# Shaping a nanobody against an actinomycete carrier domain

The target is a carrier domain-containing protein from Actinomycetes; the sequence shown may be just one domain of it. Its binding site combines hydrophobic helix surfaces with neighboring loops and a few polar and charged residues.

Target sequence: MPHEVTTSDLETMAREQFSRSLRDKPDPASLDLNQNMAESYGLTSLNKVLFLTSLCKVANIDLGHFAEEDFAAMRTLADVVATLAPYWKGSAQ

Starting nanobody: EVQLVESGGGLVQPGGSLTLSCAASGFTVSPAFVAWYRQAPGKKRELVAAIFSPNITAFMDSVKGRFTISRDNAKNSVYLQMNSLRAEDTAVYYCARISTDDFEVESWGQGTLVTVSS

Folding the sequences together gives this model.
Amino acid sequence: MPHEVTTSDLETMAREQFSRSLRDKPDPASLDLNQNMAESYGLTSLNKVLFLTSLCKVANIDLGHFAEEDFAAMRTLADVVATLAPYWKGSAQ
Amino acid sequence: EVQLVESGGGLVQPGGSLTLSCAASGFTVSPAFVAWYRQAPGKKRELVAAIFSPNITAFMDSVKGRFTISRDNAKNSVYLQMNSLRAEDTAVYYCARISTDDFEVESWGQGTLVTVSS
């Protein structure tokens, strides 16, 4: 795992939104970023798109940057954070 | 006033196809989030498919690859194309406008019945 201090807020948002998308609502802090979201956590393809769309909204990232193949390529939360990070402005202003 | 009017339901044999239509009034289907839900007898209403942008759509796993969703902005309508239908697809299908903020349903259509039976 790289030390991602500059993306820690994005990671926190991703953990929270992902937890909300799962039936069991697991503690966001307990999630393993490197586990396959579908295989290990049971994320359905529908809920994956809902999760990613809601994450883009809360992170203020334009959905227009992405197509379905971009979403399909994100298999882990680490993939999600890495893919969204270039468009993430953070809370700095 | 917001209205969503579904049509295209009916009786179809397994393996058959149907196109459901949702004509919207009182709002524009773009850039709104529009979804199809279904409710089978004795079951809870479940999200089947949604369209968020021309390039971002979502489907429940059991229909992915068999169903497609599209919108026609000129007709202010959303379509659900259902192919390779199975008995398990039998349900009342509802068109819905969903919130861009929390995905709660803001408006429901009246529903159209799809029956898949040999």

Binder F33 in CDR1, F52 in CDR2 and F103 in CDR3 together cover target V49, L50, T53 and S54, while binder I56 rests against target A67 and F71. Binder T57 hydrogen-bonds to target E68, and binder D101 forms a salt bridge with target K57.

All structures here are modelled, and their effects on binding are computed rather than measured. Each candidate is made from and compared with the running best, initially the starting nanobody. Residues belong to the binder unless labelled as the target's.

## 1. What does F33->N/I56->Y do?

Prediction: The pair is expected to reduce affinity sharply. It replaces the ring against target T53 with a small amide and puts a bulkier residue beside target A67 and F71. No reliable pose emerges, so the new contacts are unknown.

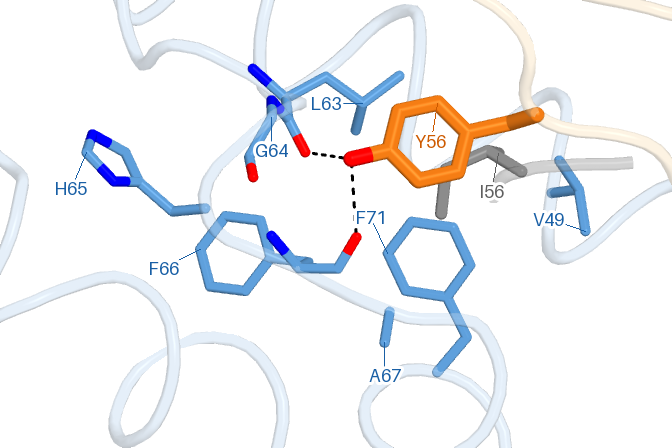
I56->Y near target F66, A67 and F71, with the old side chain gray, the new one orange and target residues blue. In every panel, a dashed line is a polar contact in that particular model; the description keeps to bonds found in a majority of the models.

## 2. How does F52->G fare?

Prediction: This mutation is expected to reduce affinity. F52 lies against target V49, L50 and T53, and glycine has no side chain to cover them. Lost hydrophobic packing is the likely cause, although the new pose is uncertain.

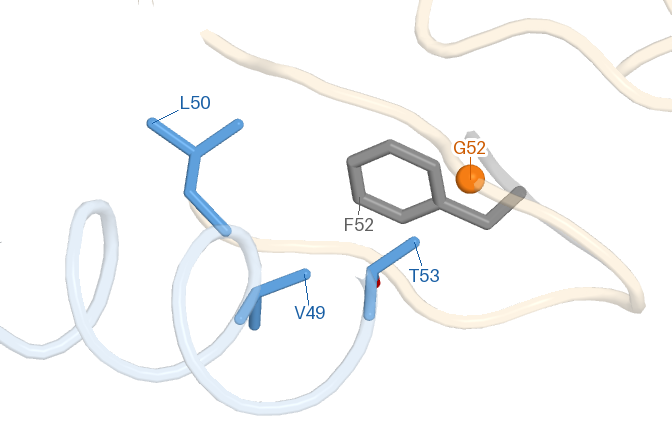
F52->G beside target V49, L50 and T53.

## 3. What follows from I56->D/T100->Q?

Prediction: A large reduction in affinity is expected. Aspartate brings a charge where isoleucine meets nonpolar target A67 and F71, which is probably costly. T100->Q also replaces a hydrogen-bond partner of target K57. Without a dependable pose, neither explanation can be checked.

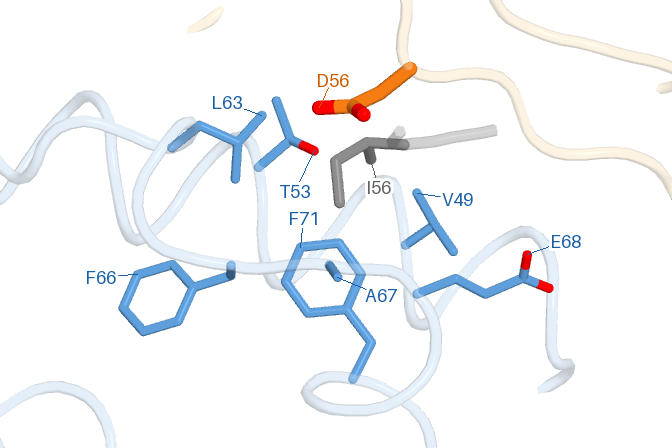
I56->D among target L63, A67, E68 and F71.

## 4. What is the effect of T57->Y/F59->L?

Prediction: Affinity is expected to fall steeply. T57 hydrogen-bonds to target E68, whereas F59 only grazes target S45 and L46. Tyrosine may disturb that bonding, but the candidate cannot be placed confidently and neither mutation is tested alone.

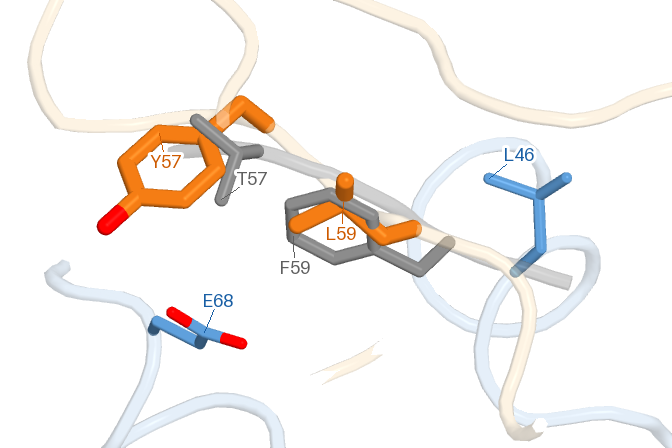
T57->Y/F59->L with target L46 and E68.

## 5. What happens with F33->H/I56->L/F103->R?

Prediction: Together these are expected to reduce affinity. Two rings that touch target T53 become more polar residues, and the side chain against target F71 changes its branching. Poorer hydrophobic packing is plausible, though the binding geometry is unresolved.

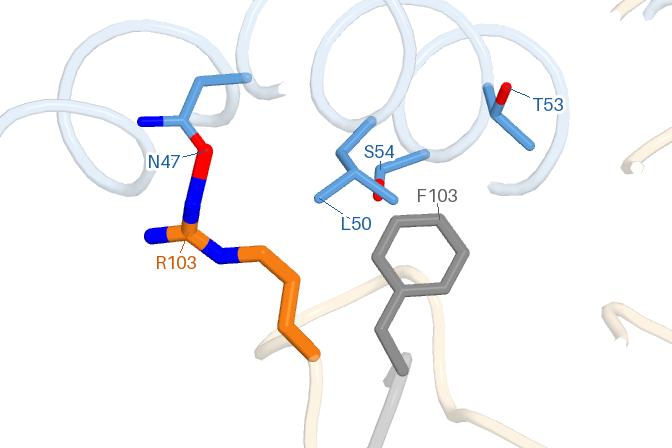
F103->R near target L50, T53 and S54.

## 6. What does N55->R do?

Prediction: This mutation is expected to enhance affinity. Arginine keeps asparagine's packing against target A67 and the backbone-to-backbone hydrogen bond with target E68. It adds hydrogen bonds to the backbone of target G64 and F66, suggesting that its long reach and multiple donors suit this stretch. F33 also gains contact with target L63. The candidate becomes the running best.

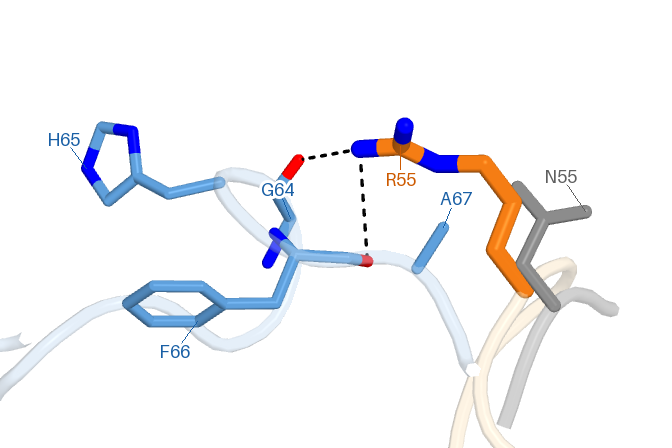
N55->R beside target G64, F66 and A67.

## 7. How does F33->L/F103->I compare?

Prediction: The pair is expected to reduce affinity greatly. Where F33 packs against target T53 and L63, leucine merely brushes target L50. I103 keeps target L50 and S54 but also loses target T53. Removing both rings from that threonine may explain the drop. K44 also comes near target R23, a potentially repulsive pairing.

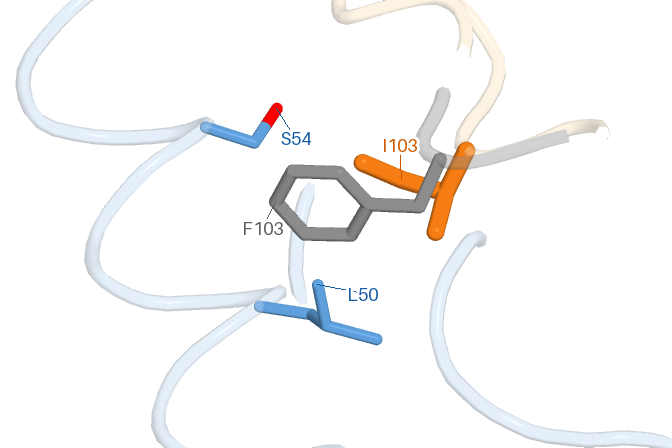
F103->I near target L50 and S54, with the old binder overlaid on the new pose.

## 8. What comes of F52->I/I56->T/A58->K?

Prediction: Much lower affinity is expected. I52 keeps the same partners, but T56 trades target F66, A67 and F71 for target L63, and the longer K58 reaches target S45. The pose shifts, and R55 loses its contacts with target G64 and A67. A new salt bridge from K64 to target E68 apparently cannot compensate.

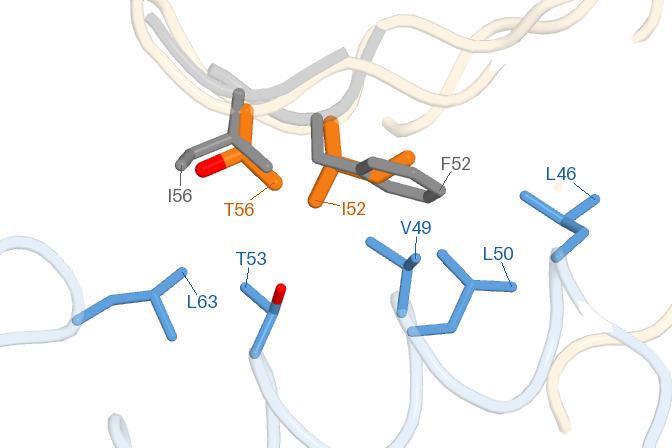
F52->I/I56->T near target V49, L50, T53 and L63, with the old binder overlaid on the new pose.

## 9. What is the effect of T57->R/F103->L?

Prediction: Enhanced affinity is expected. T57 offers target E68 a hydrogen bond; R57 packs against it, makes a backbone hydrogen bond and adds a salt bridge. L103 keeps target L50 and S54 while giving up target T53. The charge pairing is a plausible benefit, but neither mutation is isolated. Both join R55 in the running best.

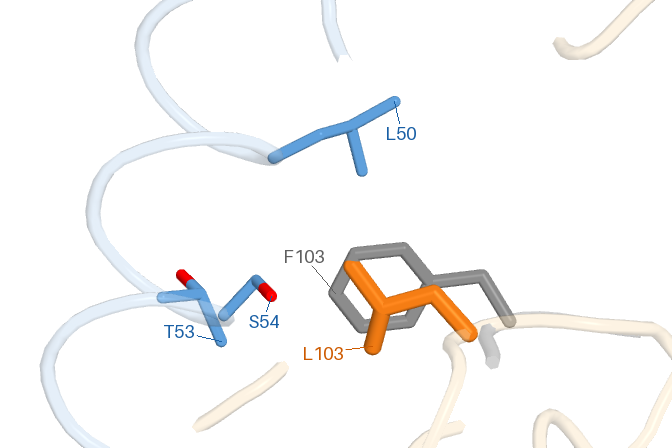
F103->L beside target L50, T53 and S54.

## 10. How does F52->Y/I56->Y/R57->V fare?

Prediction: This set is expected to reduce affinity sharply. Valine cannot keep the salt bridge to target E68, and the tyrosines add bulk and hydroxyl groups at two largely hydrophobic contacts. Any of these could matter, since no trustworthy pose is available.

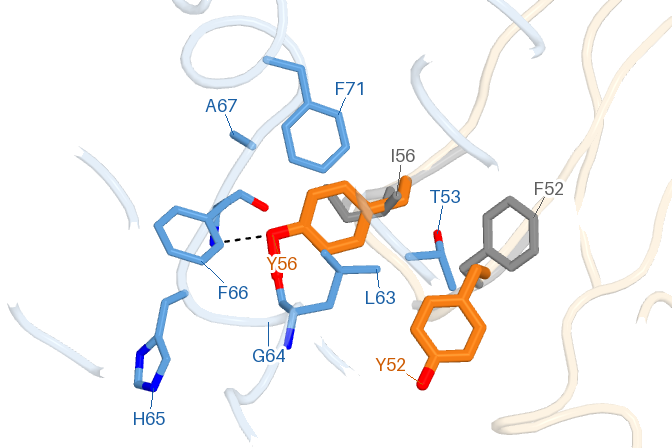
F52->Y/I56->Y near target T53, L63, F66 and F71.

## 11. What happens with F33->G/R55->Q/T100->D?

Prediction: Affinity is expected to drop substantially. Glycine loses the ring's packing against target T53, K57 and L63, and Q55 lacks arginine's hydrogen bonds to target G64 and F66. D100 gains packing and a salt bridge with target K57, but the losses seem to outweigh them.

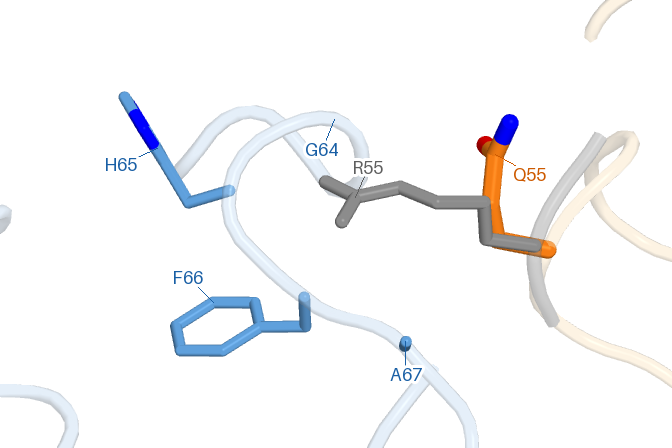
R55->Q beside target G64, F66 and A67.

## 12. What follows from I56->R/A58->Y?

Prediction: The pair is expected to reduce affinity markedly. I56 sits against target F66, A67 and F71, and the small A58 against target V49. Larger replacements may crowd both spots, although the modelled arrangement is too uncertain to show this.

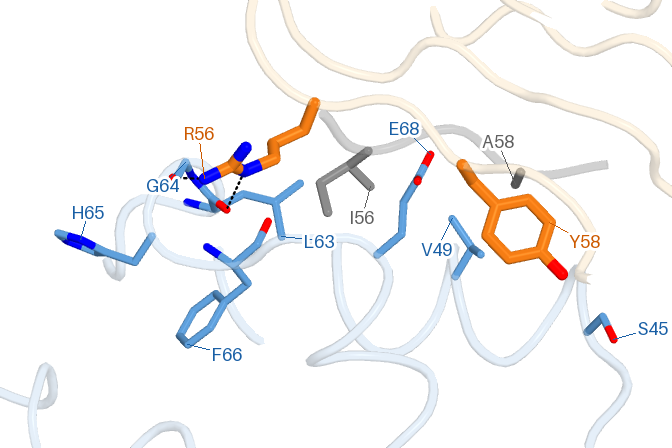
I56->R/A58->Y among target S45, V49, L63 and F66.

## 13. What does F33->Y/V34->M/S53->T do?

Prediction: These mutations are expected to enhance affinity. Binder T53 packs against target L63, where serine has no stable contact, perhaps thanks to its extra methyl group. Y33 keeps target T53 but loses target K57 and L63. Position 34 makes no lasting target contact before or after. Elsewhere, I56 gains target L63 and L103 gains target T53. No single mutation can take the credit, and all three enter the running best.

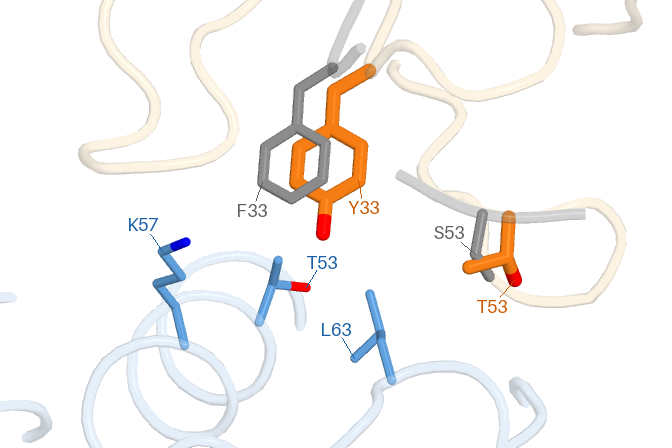
F33->Y/S53->T with target T53, K57 and L63.

## 14. How does F59->W/L103->F compare?

Prediction: Reduced affinity is expected. W59, like the phenylalanine it replaces, only skims the target. F103 keeps target L50 and T53 and adds target S54, so the contacts do not explain the decline.

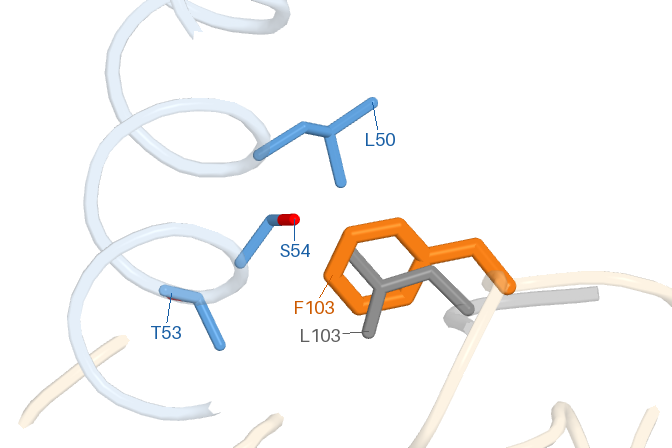
L103->F beside target L50, T53 and S54.

## 15. What comes of R55->N/F59->Y/L103->F?

Prediction: This combination is expected to reduce affinity strongly. N55 makes the same contacts as R55, whose hydrogen bonds to target G64 and F66 are no longer evident in the running best. Y59 stays peripheral, and F103 again adds target S54. Elsewhere, L47 loses its packing with target L50, as does R57 with target E68. These indirect losses may contribute, but the cause is unclear.

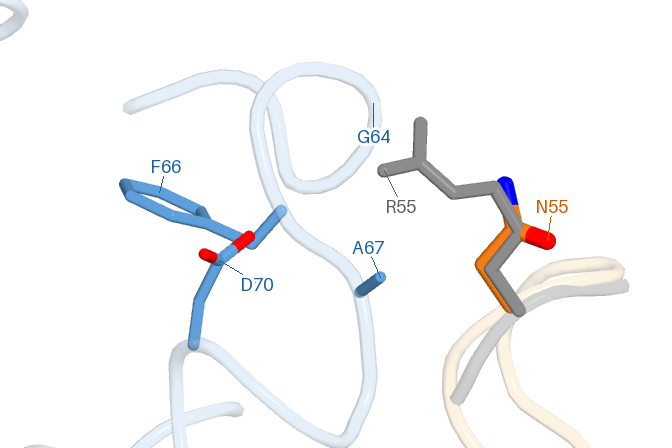
R55->N near target G64, F66, A67 and D70.

## 16. What is the effect of D101->E?

Prediction: Affinity is expected to remain essentially unchanged. Glutamate keeps the salt bridge to target K57 without aspartate's packing, suggesting that either acid serves. The running best retains D101.

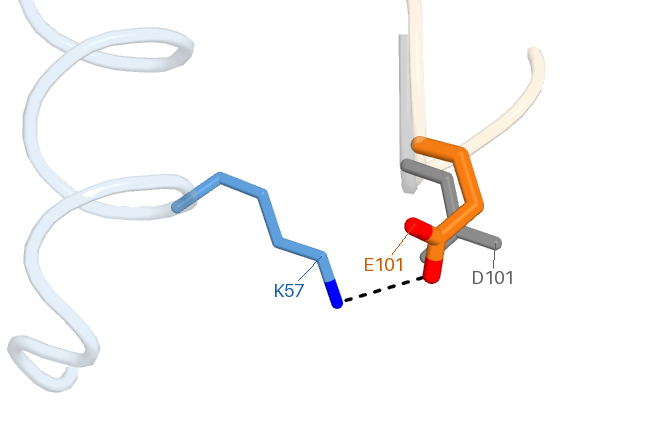
D101->E beside target K57.

## The overall best

Candidate 13 is the overall best, carrying F33->Y/V34->M/S53->T/N55->R/T57->R/F103->L. Together these are expected to enhance affinity greatly over the starting nanobody, and the interface is modelled with confidence.

Final sequence: EVQLVESGGGLVQPGGSLTLSCAASGFTVSPAYMAWYRQAPGKKRELVAAIFTPRIRAFMDSVKGRFTISRDNAKNSVYLQMNSLRAEDTAVYYCARISTDDLEVESWGQGTLVTVSS

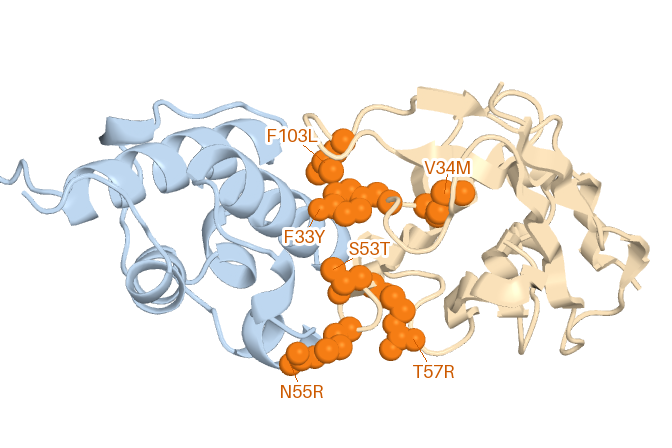
The whole final complex, with the target pale blue, the binder pale orange and side chains that differ from the start as orange spheres.

## What this target wants from a binder

The predictions favor a hydrophobic center: F52 over target V49, L50 and T53, and I56 against target L63, F66, A67 and F71. Around it, they favor phenylalanine or tyrosine at binder position 33, threonine at 53, a small residue at 58 and leucine at 103, although these preferences rest on combined mutations. From the framework, L47 covers target L46 and L50, and D61 hydrogen-bonds to target S45.

At the polar edges, they favor arginine at 55 beside target A67, the only gain shown by a lone mutation. They also favor arginine at 57 opposite target E68 and accept either acid at 101 opposite target K57.

The predictions argue against stripping the rings from positions 33 and 52, enlarging A58 or replacing I56, though changes at 56 are never tested alone. They favor extra salt bridges only where the hydrophobic center stays largely intact.